The target is a zinicin-like metallopeptidase from Bacillota.

Target sequence: MAKPTFDEFAAMLDQAVDSIPPHFLRDLTGGFNLQQNKKCEDDYYILGEYIEDSMLGCFIVFYYGSFVALLEDESVDCWKAEIIDTVLHEIQHHLESLAGQEDLAKREIEELAKALKS

Starting binder: MRLERRYYYFTAFIELNGRLYPVFITLIEVIDEEGNSRVRIRLLFPEELLEELLRSNPGTRVKSIYVRKR

This is the structural model for those sequences.
Amino acid sequence: MAKPTFDEFAAMLDQAVDSIPPHFLRDLTGGFNLQQNKKCEDDYYILGEYIEDSMLGCFIVFYYGSFVALLEDESVDCWKAEIIDTVLHEIQHHLESLAGQEDLAKREIEELAKALKS
Amino acid sequence: MRLERRYYYFTAFIELNGRLYPVFITLIEVIDEEGNSRVRIRLLFPEELLEELLRSNPGTRVKSIYVRKR
Repeated sequence: MAKPTFDEFAAMLDQAVDSIPPHFLRDLTGGFNLQQNKKCEDDYYILGEYIEDSMLGCFIVFYYGSFVALLEDESVDCWKAEIIDTVLHEIQHHLESLAGQEDLAKREIEELAKALKS
Repeated sequence: MRLERRYYYFTAFIELNGRLYPVFITLIEVIDEEGNSRVRIRLLFPEELLEELLRSNPGTRVKSIYVRKR
């Protein structure tokens, strides 16, 4: 299968985010940021980052190049699954930052992940 | 079941350390089947801006990263 283009990746991200109840996205003032480049650390590809910035707000970055390097020509479903996992992981940390309670954020995200699979 | 999306495009500039960086803003209005709408933001900006924020702006913190083994 041909790999998604950057624009197709952005569309898949939009679909993933639309499946998330809006209250999970509250106060994510910088939204979602997309970068074309790959980002690596040691033996790992960095797929996403949660960043707090005084000018741009709280936002989640996605590295399209890292998705390409990891997934190459895997199925669209595989790409969508990895995008969802990345989104949920970073939203969990956003919620932890808002609430200050790691266990509650983790439980909320786990319940959401189950709902998305049903 | 199906959501309607409307896209609005804006360009803004951010000055950081004496340089101007373009920020492409996509405003996404999501309308559900009942006609309720909400708005979210997607940003596209140069890699150089992100690198400079992380390198030199004390108000910028990476709070989490998500990784996969190569």

All structures and binding effects described here are computed predictions, not experimental measurements.

Step 1 puts lysine in place of the binder's Arg61, whose backbone pairs with target Glu52. The resulting binder is predicted to be about as tight as the starting design, which remains the current lead. Lysine keeps the pairing, which needs no particular side chain.

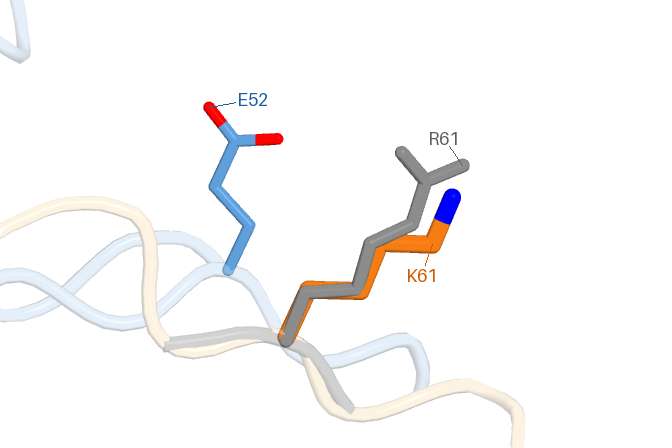
Lysine (orange) in place of Arg61 (gray), with target Glu52 in blue. In every panel, a dashed line is a polar contact in that particular model; the discussion ignores those that don't recur across predictions.

Step 2 puts valine in place of Leu16, Phe45 and Arg70, and alanine in place of Val67. Leu16 grazes target Met55, Phe45 rests on target Asn33 and Leu56, and the other two lie along target Asp43 to Ile46. The short version: likely no change in predicted binding. Most contacts survive, including the backbone pairing at position 70, which may explain the tolerance.

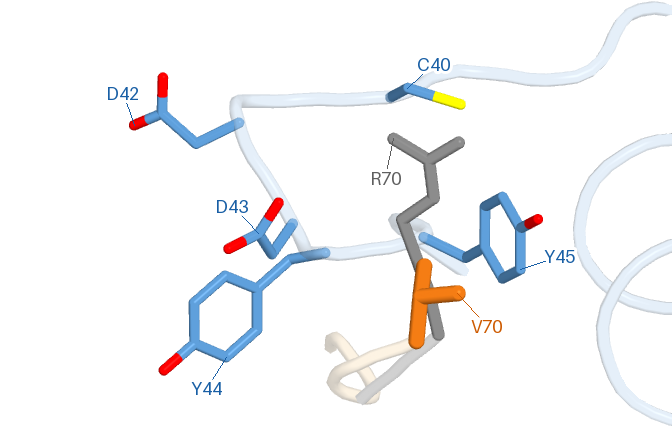
Valine in place of Arg70, with target Asp43, Tyr44 and Tyr45.

Step 3 puts glycine in place of Ser64 and histidine in place of Tyr66. The serine hydrogen-bonds to target Glu90 and His93, and the tyrosine lies against target Leu47, Asp85, Thr86 and His89. Predicted affinity goes up, and this becomes the current lead. Both positions keep their strand pairing, and the backbone of binder Lys63 gains a hydrogen bond to target His93. Glycine may let that histidine approach, though neither mutation is tested alone.

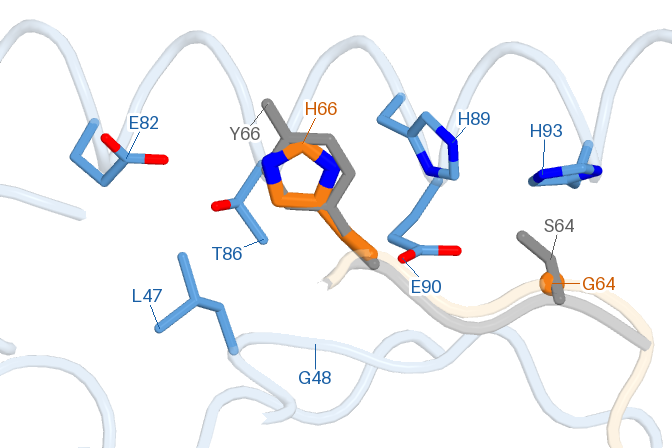
Glycine in place of Ser64 and histidine in place of Tyr66, with target Leu47, His89, Glu90 and His93.

Step 4 puts tyrosine in place of Arg5, phenylalanine in place of Arg40, serine in place of Gly64 and leucine in place of Val67. Both arginines form salt bridges with target Asp18, and Arg40 also with Asp14; Gly64 pairs with target Tyr50, and Val67 touches target Tyr44 and Ile46. The result is modelled as a far looser binder than the current lead. Those salt bridges vanish, as does the bond from Lys63 to target His93, and both losses plausibly contribute.

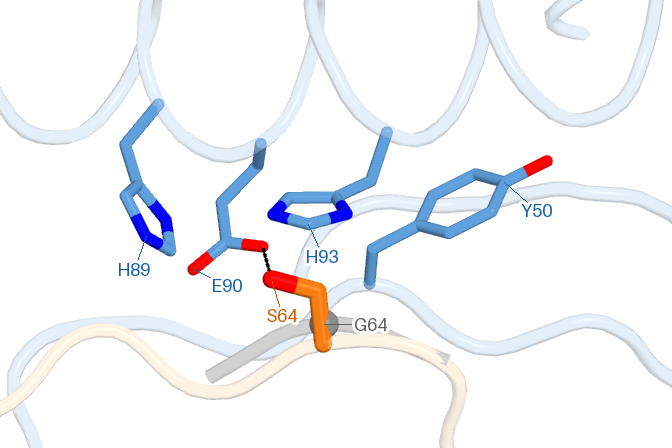
Serine in place of Gly64, with target Tyr50, Glu90 and His93.

Step 5 puts tyrosine in place of Arg5, the partner of target Asp18, and methionine in place of Phe45, which touches target Asn33, Leu56 and Phe59. In short, expect worse binding. Tyr5 offers a hydrogen bond instead of a salt bridge, and Met45 loses both hydrophobic partners. Either could be responsible.

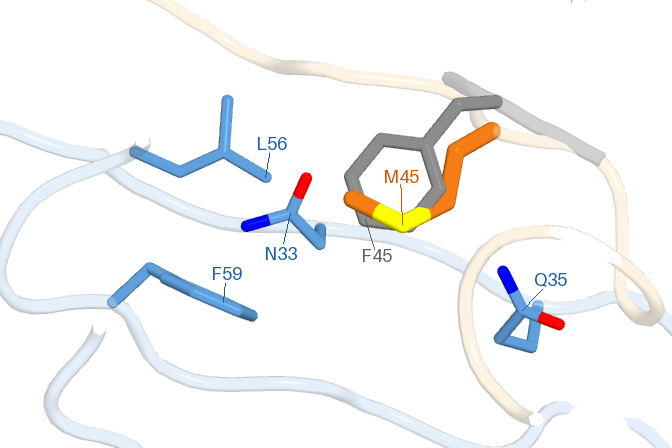
Methionine in place of Phe45, with target Asn33, Leu56 and Phe59.

Step 6 puts methionine in place of Lys69, which leans on target Tyr44. Predicted affinity stays about the same. Methionine meets the same ring, suggesting that the charge adds little.

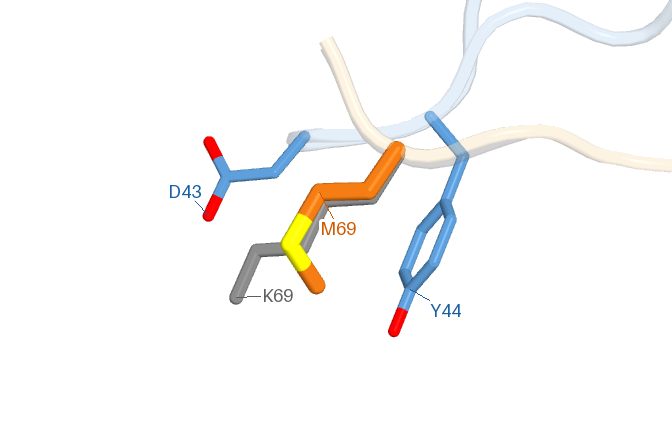
Methionine in place of Lys69, with target Asp43 and Tyr44.

Step 7 puts serine in place of Arg5, arginine in place of Ile28, lysine in place of Arg42 and glutamine in place of Ile65. Arg5 and Arg42 bridge to target Asp18 and Asp14 respectively, Ile28 skims that Asp14, and Ile65 touches target Ile46. The variant is computed to bind about as tightly as the current lead. Ser5 loses contact, but Arg28 takes over its salt bridge, perhaps compensating. Lys42 keeps the old contacts, and Gln65 hydrogen-bonds to target Glu49.

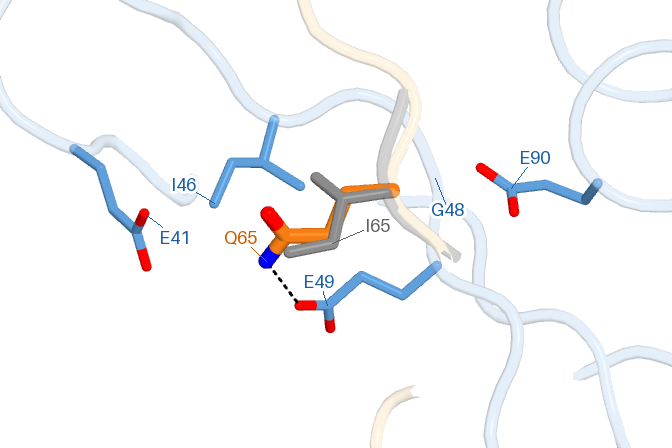
Glutamine in place of Ile65, with target Ile46 and Glu49.

Step 8 puts aspartate in place of Arg61 and arginine in place of Gly64, which pair through their backbones with target Glu52 and Tyr50. The prediction in brief: much worse binding. The pairing holds, but Arg64 presses on target His93, which loses its bond to binder Lys63. Crowding there, or repulsion between Asp61 and target Glu52, could explain the drop.

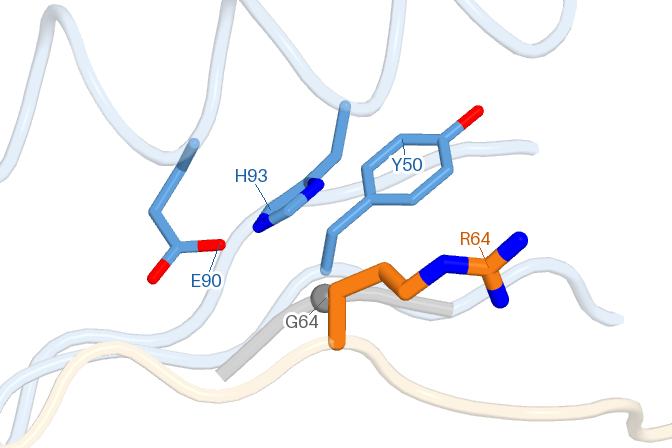
Arginine in place of Gly64, with target Tyr50, Glu90 and His93.

Step 9 puts threonine in place of Val30 and Ser56, phenylalanine in place of Leu43 and serine in place of Gly64. Val30 touches target Asp18, Ser56 has no lasting contact, Leu43 pairs with target Phe32 and Leu34, and Gly64 with target Tyr50. Predicted affinity goes down. Phe43 reaches target Gly30, while Thr30 nearly loses contact. As with each replacement of Gly64 so far, Lys63 loses its bond to target His93, a possible common cause.

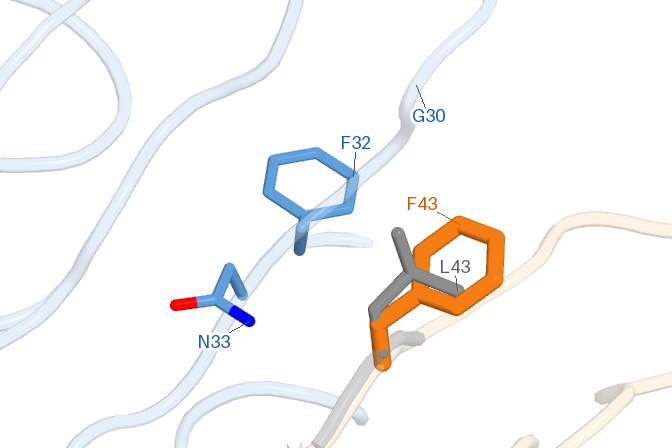
Phenylalanine in place of Leu43, with target Gly30, Phe32 and Asn33.

Step 10 puts asparagine in place of Leu50, a helix residue nestled against target Gln35, Phe59, Val61 and Tyr63. The resulting binder is predicted to be looser than the current lead. Asparagine hydrogen-bonds to the tyrosine but leaves the phenylalanine and valine, apparently a poor trade on this hydrophobic patch.

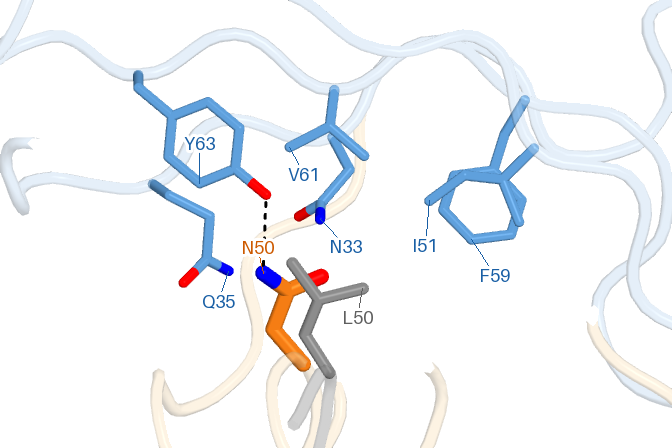
Asparagine in place of Leu50, with target Gln35, Phe59, Val61 and Tyr63.

Step 11 puts isoleucine in place of Tyr7, asparagine in place of Ile14, lysine in place of Leu50 and serine in place of Gly59. On the target, the old residues respectively meet Asp14, Met55 and Leu56, the Val61 patch, and Ser54. The short version: much worse binding is expected. Positions 7 and 14 largely disengage. Lys50 gains a salt bridge to target Glu49 but sits near the like charge of target Lys39 and abandons most of the patch. Lost hydrophobic packing probably contributes.

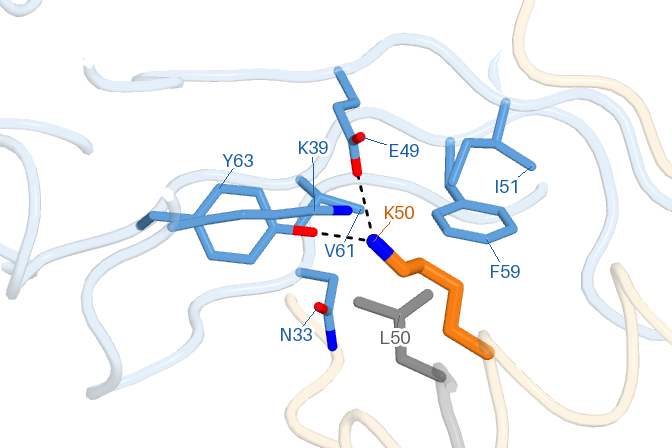
Lysine in place of Leu50, with target Lys39, Glu49, Val61 and Tyr63.

Step 12 puts tyrosine in place of Arg5 and histidine in place of Arg68. The first arginine bridges to target Asp18, the second to target Glu82 and Asp85. Predicted affinity falls. Tyr5 hydrogen-bonds to its aspartate and His68 still rests on target Leu47 and Leu70, but the salt bridges are gone, seemingly with too little in return.

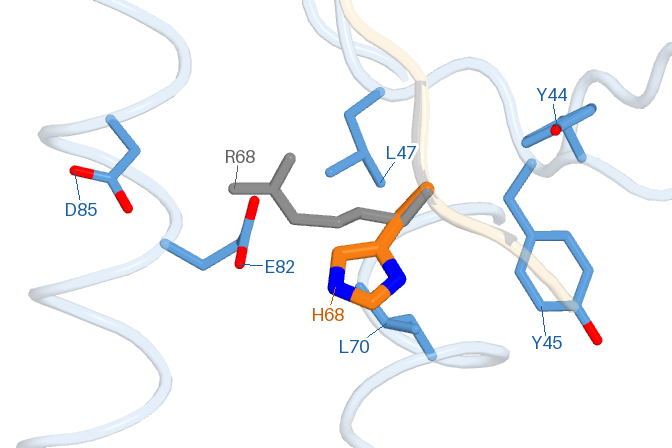
Histidine in place of Arg68, with target Leu47, Leu70, Glu82 and Asp85.

Step 13 puts arginine in place of Ile28, serine in place of Phe45, asparagine in place of Thr60 and tyrosine in place of Arg61. Ile28 brushes target Asp14, Phe45 covers target Asn33, Leu56 and Phe59, Thr60 hydrogen-bonds to target Asp53, and Arg61 pairs with target Glu52. This binder is predicted to be far looser than the current lead. It cannot be placed reliably on the target, so no contacts are available to explain why.

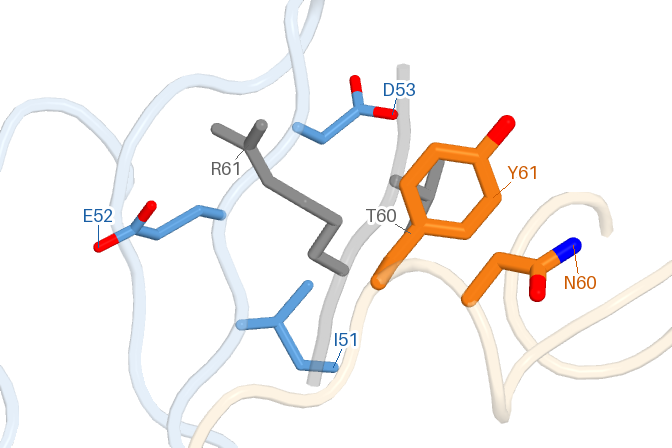
Asparagine in place of Thr60 and tyrosine in place of Arg61, with target Ile51, Glu52 and Asp53.

Step 14 puts leucine in place of Val62, which touches target Glu49 and Ile51, and phenylalanine in place of Arg68, the partner of target Glu82 and Asp85. In short, likely no change in modelled binding. Phe68 gives up the salt bridges but settles against target Tyr45, Leu47, Ala69 and Leu70, so broader packing may offset the lost charge.

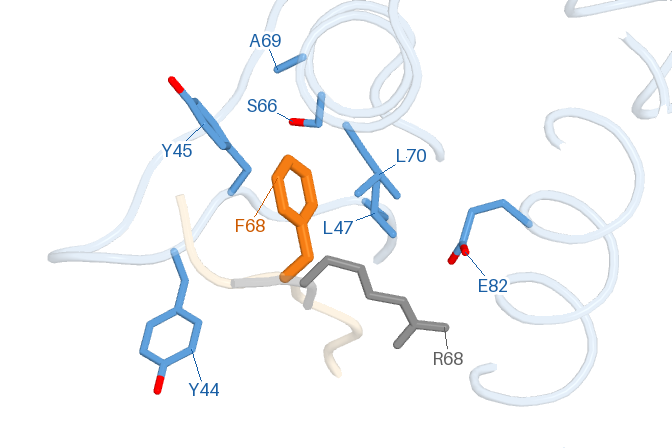
Phenylalanine in place of Arg68, with target Tyr45, Leu47, Ala69 and Leu70.

Step 15 puts glutamate in place of Leu44, which touches target Phe6 and Leu34. Predicted affinity holds roughly level. Glutamate keeps the phenylalanine contact, perhaps through its hydrocarbon stem.

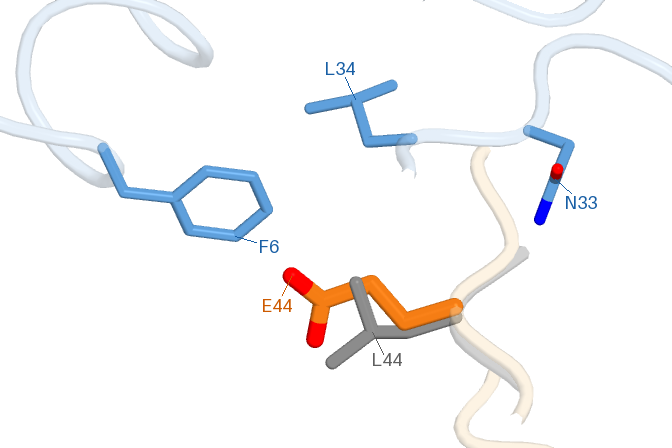
Glutamate in place of Leu44, with target Phe6 and Leu34.

Step 16 puts phenylalanine in place of Arg42, which bridges to target Asp14 and touches target Leu34. The result is predicted to be a tighter binder and becomes the current lead. The ring fits against target Leu13, Asp14, Phe32 and Leu34, while binder Arg5 picks up the salt bridge. This largely hydrophobic site between helix and strand seems better served by a ring than by a charge.

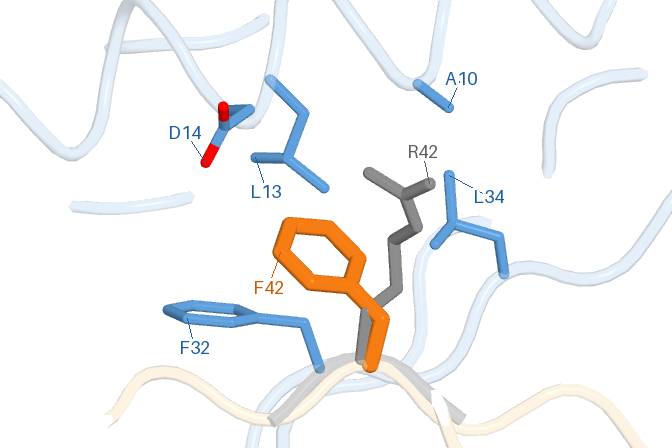
Phenylalanine in place of Arg42, with target Leu13, Asp14, Phe32 and Leu34.

Step 17 puts valine in place of Ile65, which touches target Ile46 and Glu49, and arginine in place of Val67, which touches target Tyr44 and Ile46. The prediction in brief: likely no change. Both still meet target Ile46, and Arg67 keeps the tyrosine contact, its long stem presumably standing in for valine.

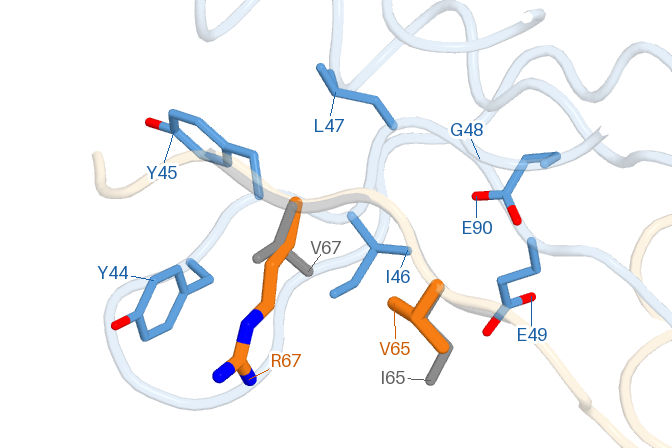
Valine in place of Ile65 and arginine in place of Val67, with target Tyr44, Ile46 and Glu49.

Step 18 puts methionine in place of Phe45, the loop residue against target Asn33, Leu56 and Phe59. Predicted affinity goes down. Methionine loses the leucine contact, suggesting that a flexible chain covers this surface less well, although valine is tolerated amid the mutations of step 2.

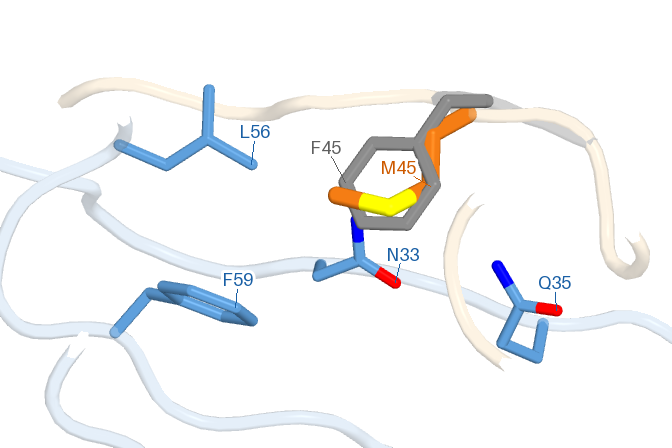
Methionine in place of Phe45, with target Asn33, Gln35, Leu56 and Phe59.

Step 19 puts arginine in place of Leu43 and Val67, methionine in place of Phe45 and isoleucine in place of Leu54. Leu43 bonds through its backbone to target Phe32, Asn33 and Leu34, Leu54 grazes target Lys39 and Ile51, and Phe45 and Val67 sit as before. The variant is predicted to bind more tightly and becomes the current lead. Arg43 adds hydrogen bonds to the backbone of target Gly30 and Leu56 and to target Asn33, Ile54 settles on target Ile51, and Met45 touches target Asn33 and Leu56. Given steps 17 and 18, Arg43 and Ile54 are the likelier contributors, but neither is isolated.

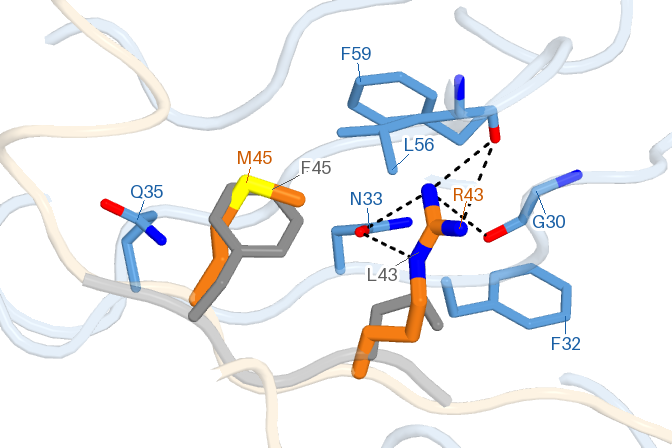
Arginine in place of Leu43 and methionine in place of Phe45, with target Gly30, Asn33 and Leu56.

The best design carries the mutations of steps 3, 16 and 19. It is predicted to bind far better than the start, with a confidently modelled interface.

Final binder: MRLERRYYYFTAFIELNGRLYPVFITLIEVIDEEGNSRVRIFRLMPEELLEELIRSNPGTRVKGIHRRKR

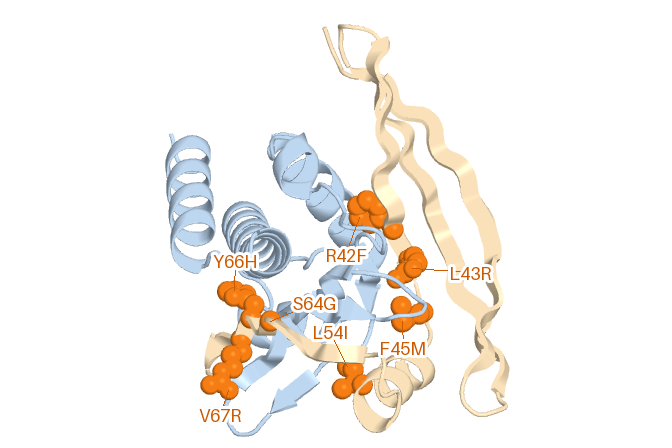
The final complex, with the target pale blue, the binder pale orange and the changed side chains as orange spheres.

The predictions favor a binder that pairs with two target strands: binder residues 41 to 43 along target Phe32 to Leu34, and binder residues 59 to 70 along target Ser54 back to Asp43. On that frame they favor an aromatic ring at binder position 42, leucine at 50 for the hydrophobic patch around target Val61, and arginines such as those at 5 and 40 facing target Asp14 and Asp18. Glycine at 64 with histidine at 66, and arginine at 43 with isoleucine at 54, are favored too, though only tested in combinations. Position 68 appears to need either salt bridges or broad packing, while 44, 65, 67 and 69 accept some variety.

The predictions argue against a polar residue at 50 and against methionine at 45 as a lone change. With less certainty, because other mutations come along, they also discourage adding a side chain at 64 or stripping positive charge from beside the target's aspartates without supplying it nearby.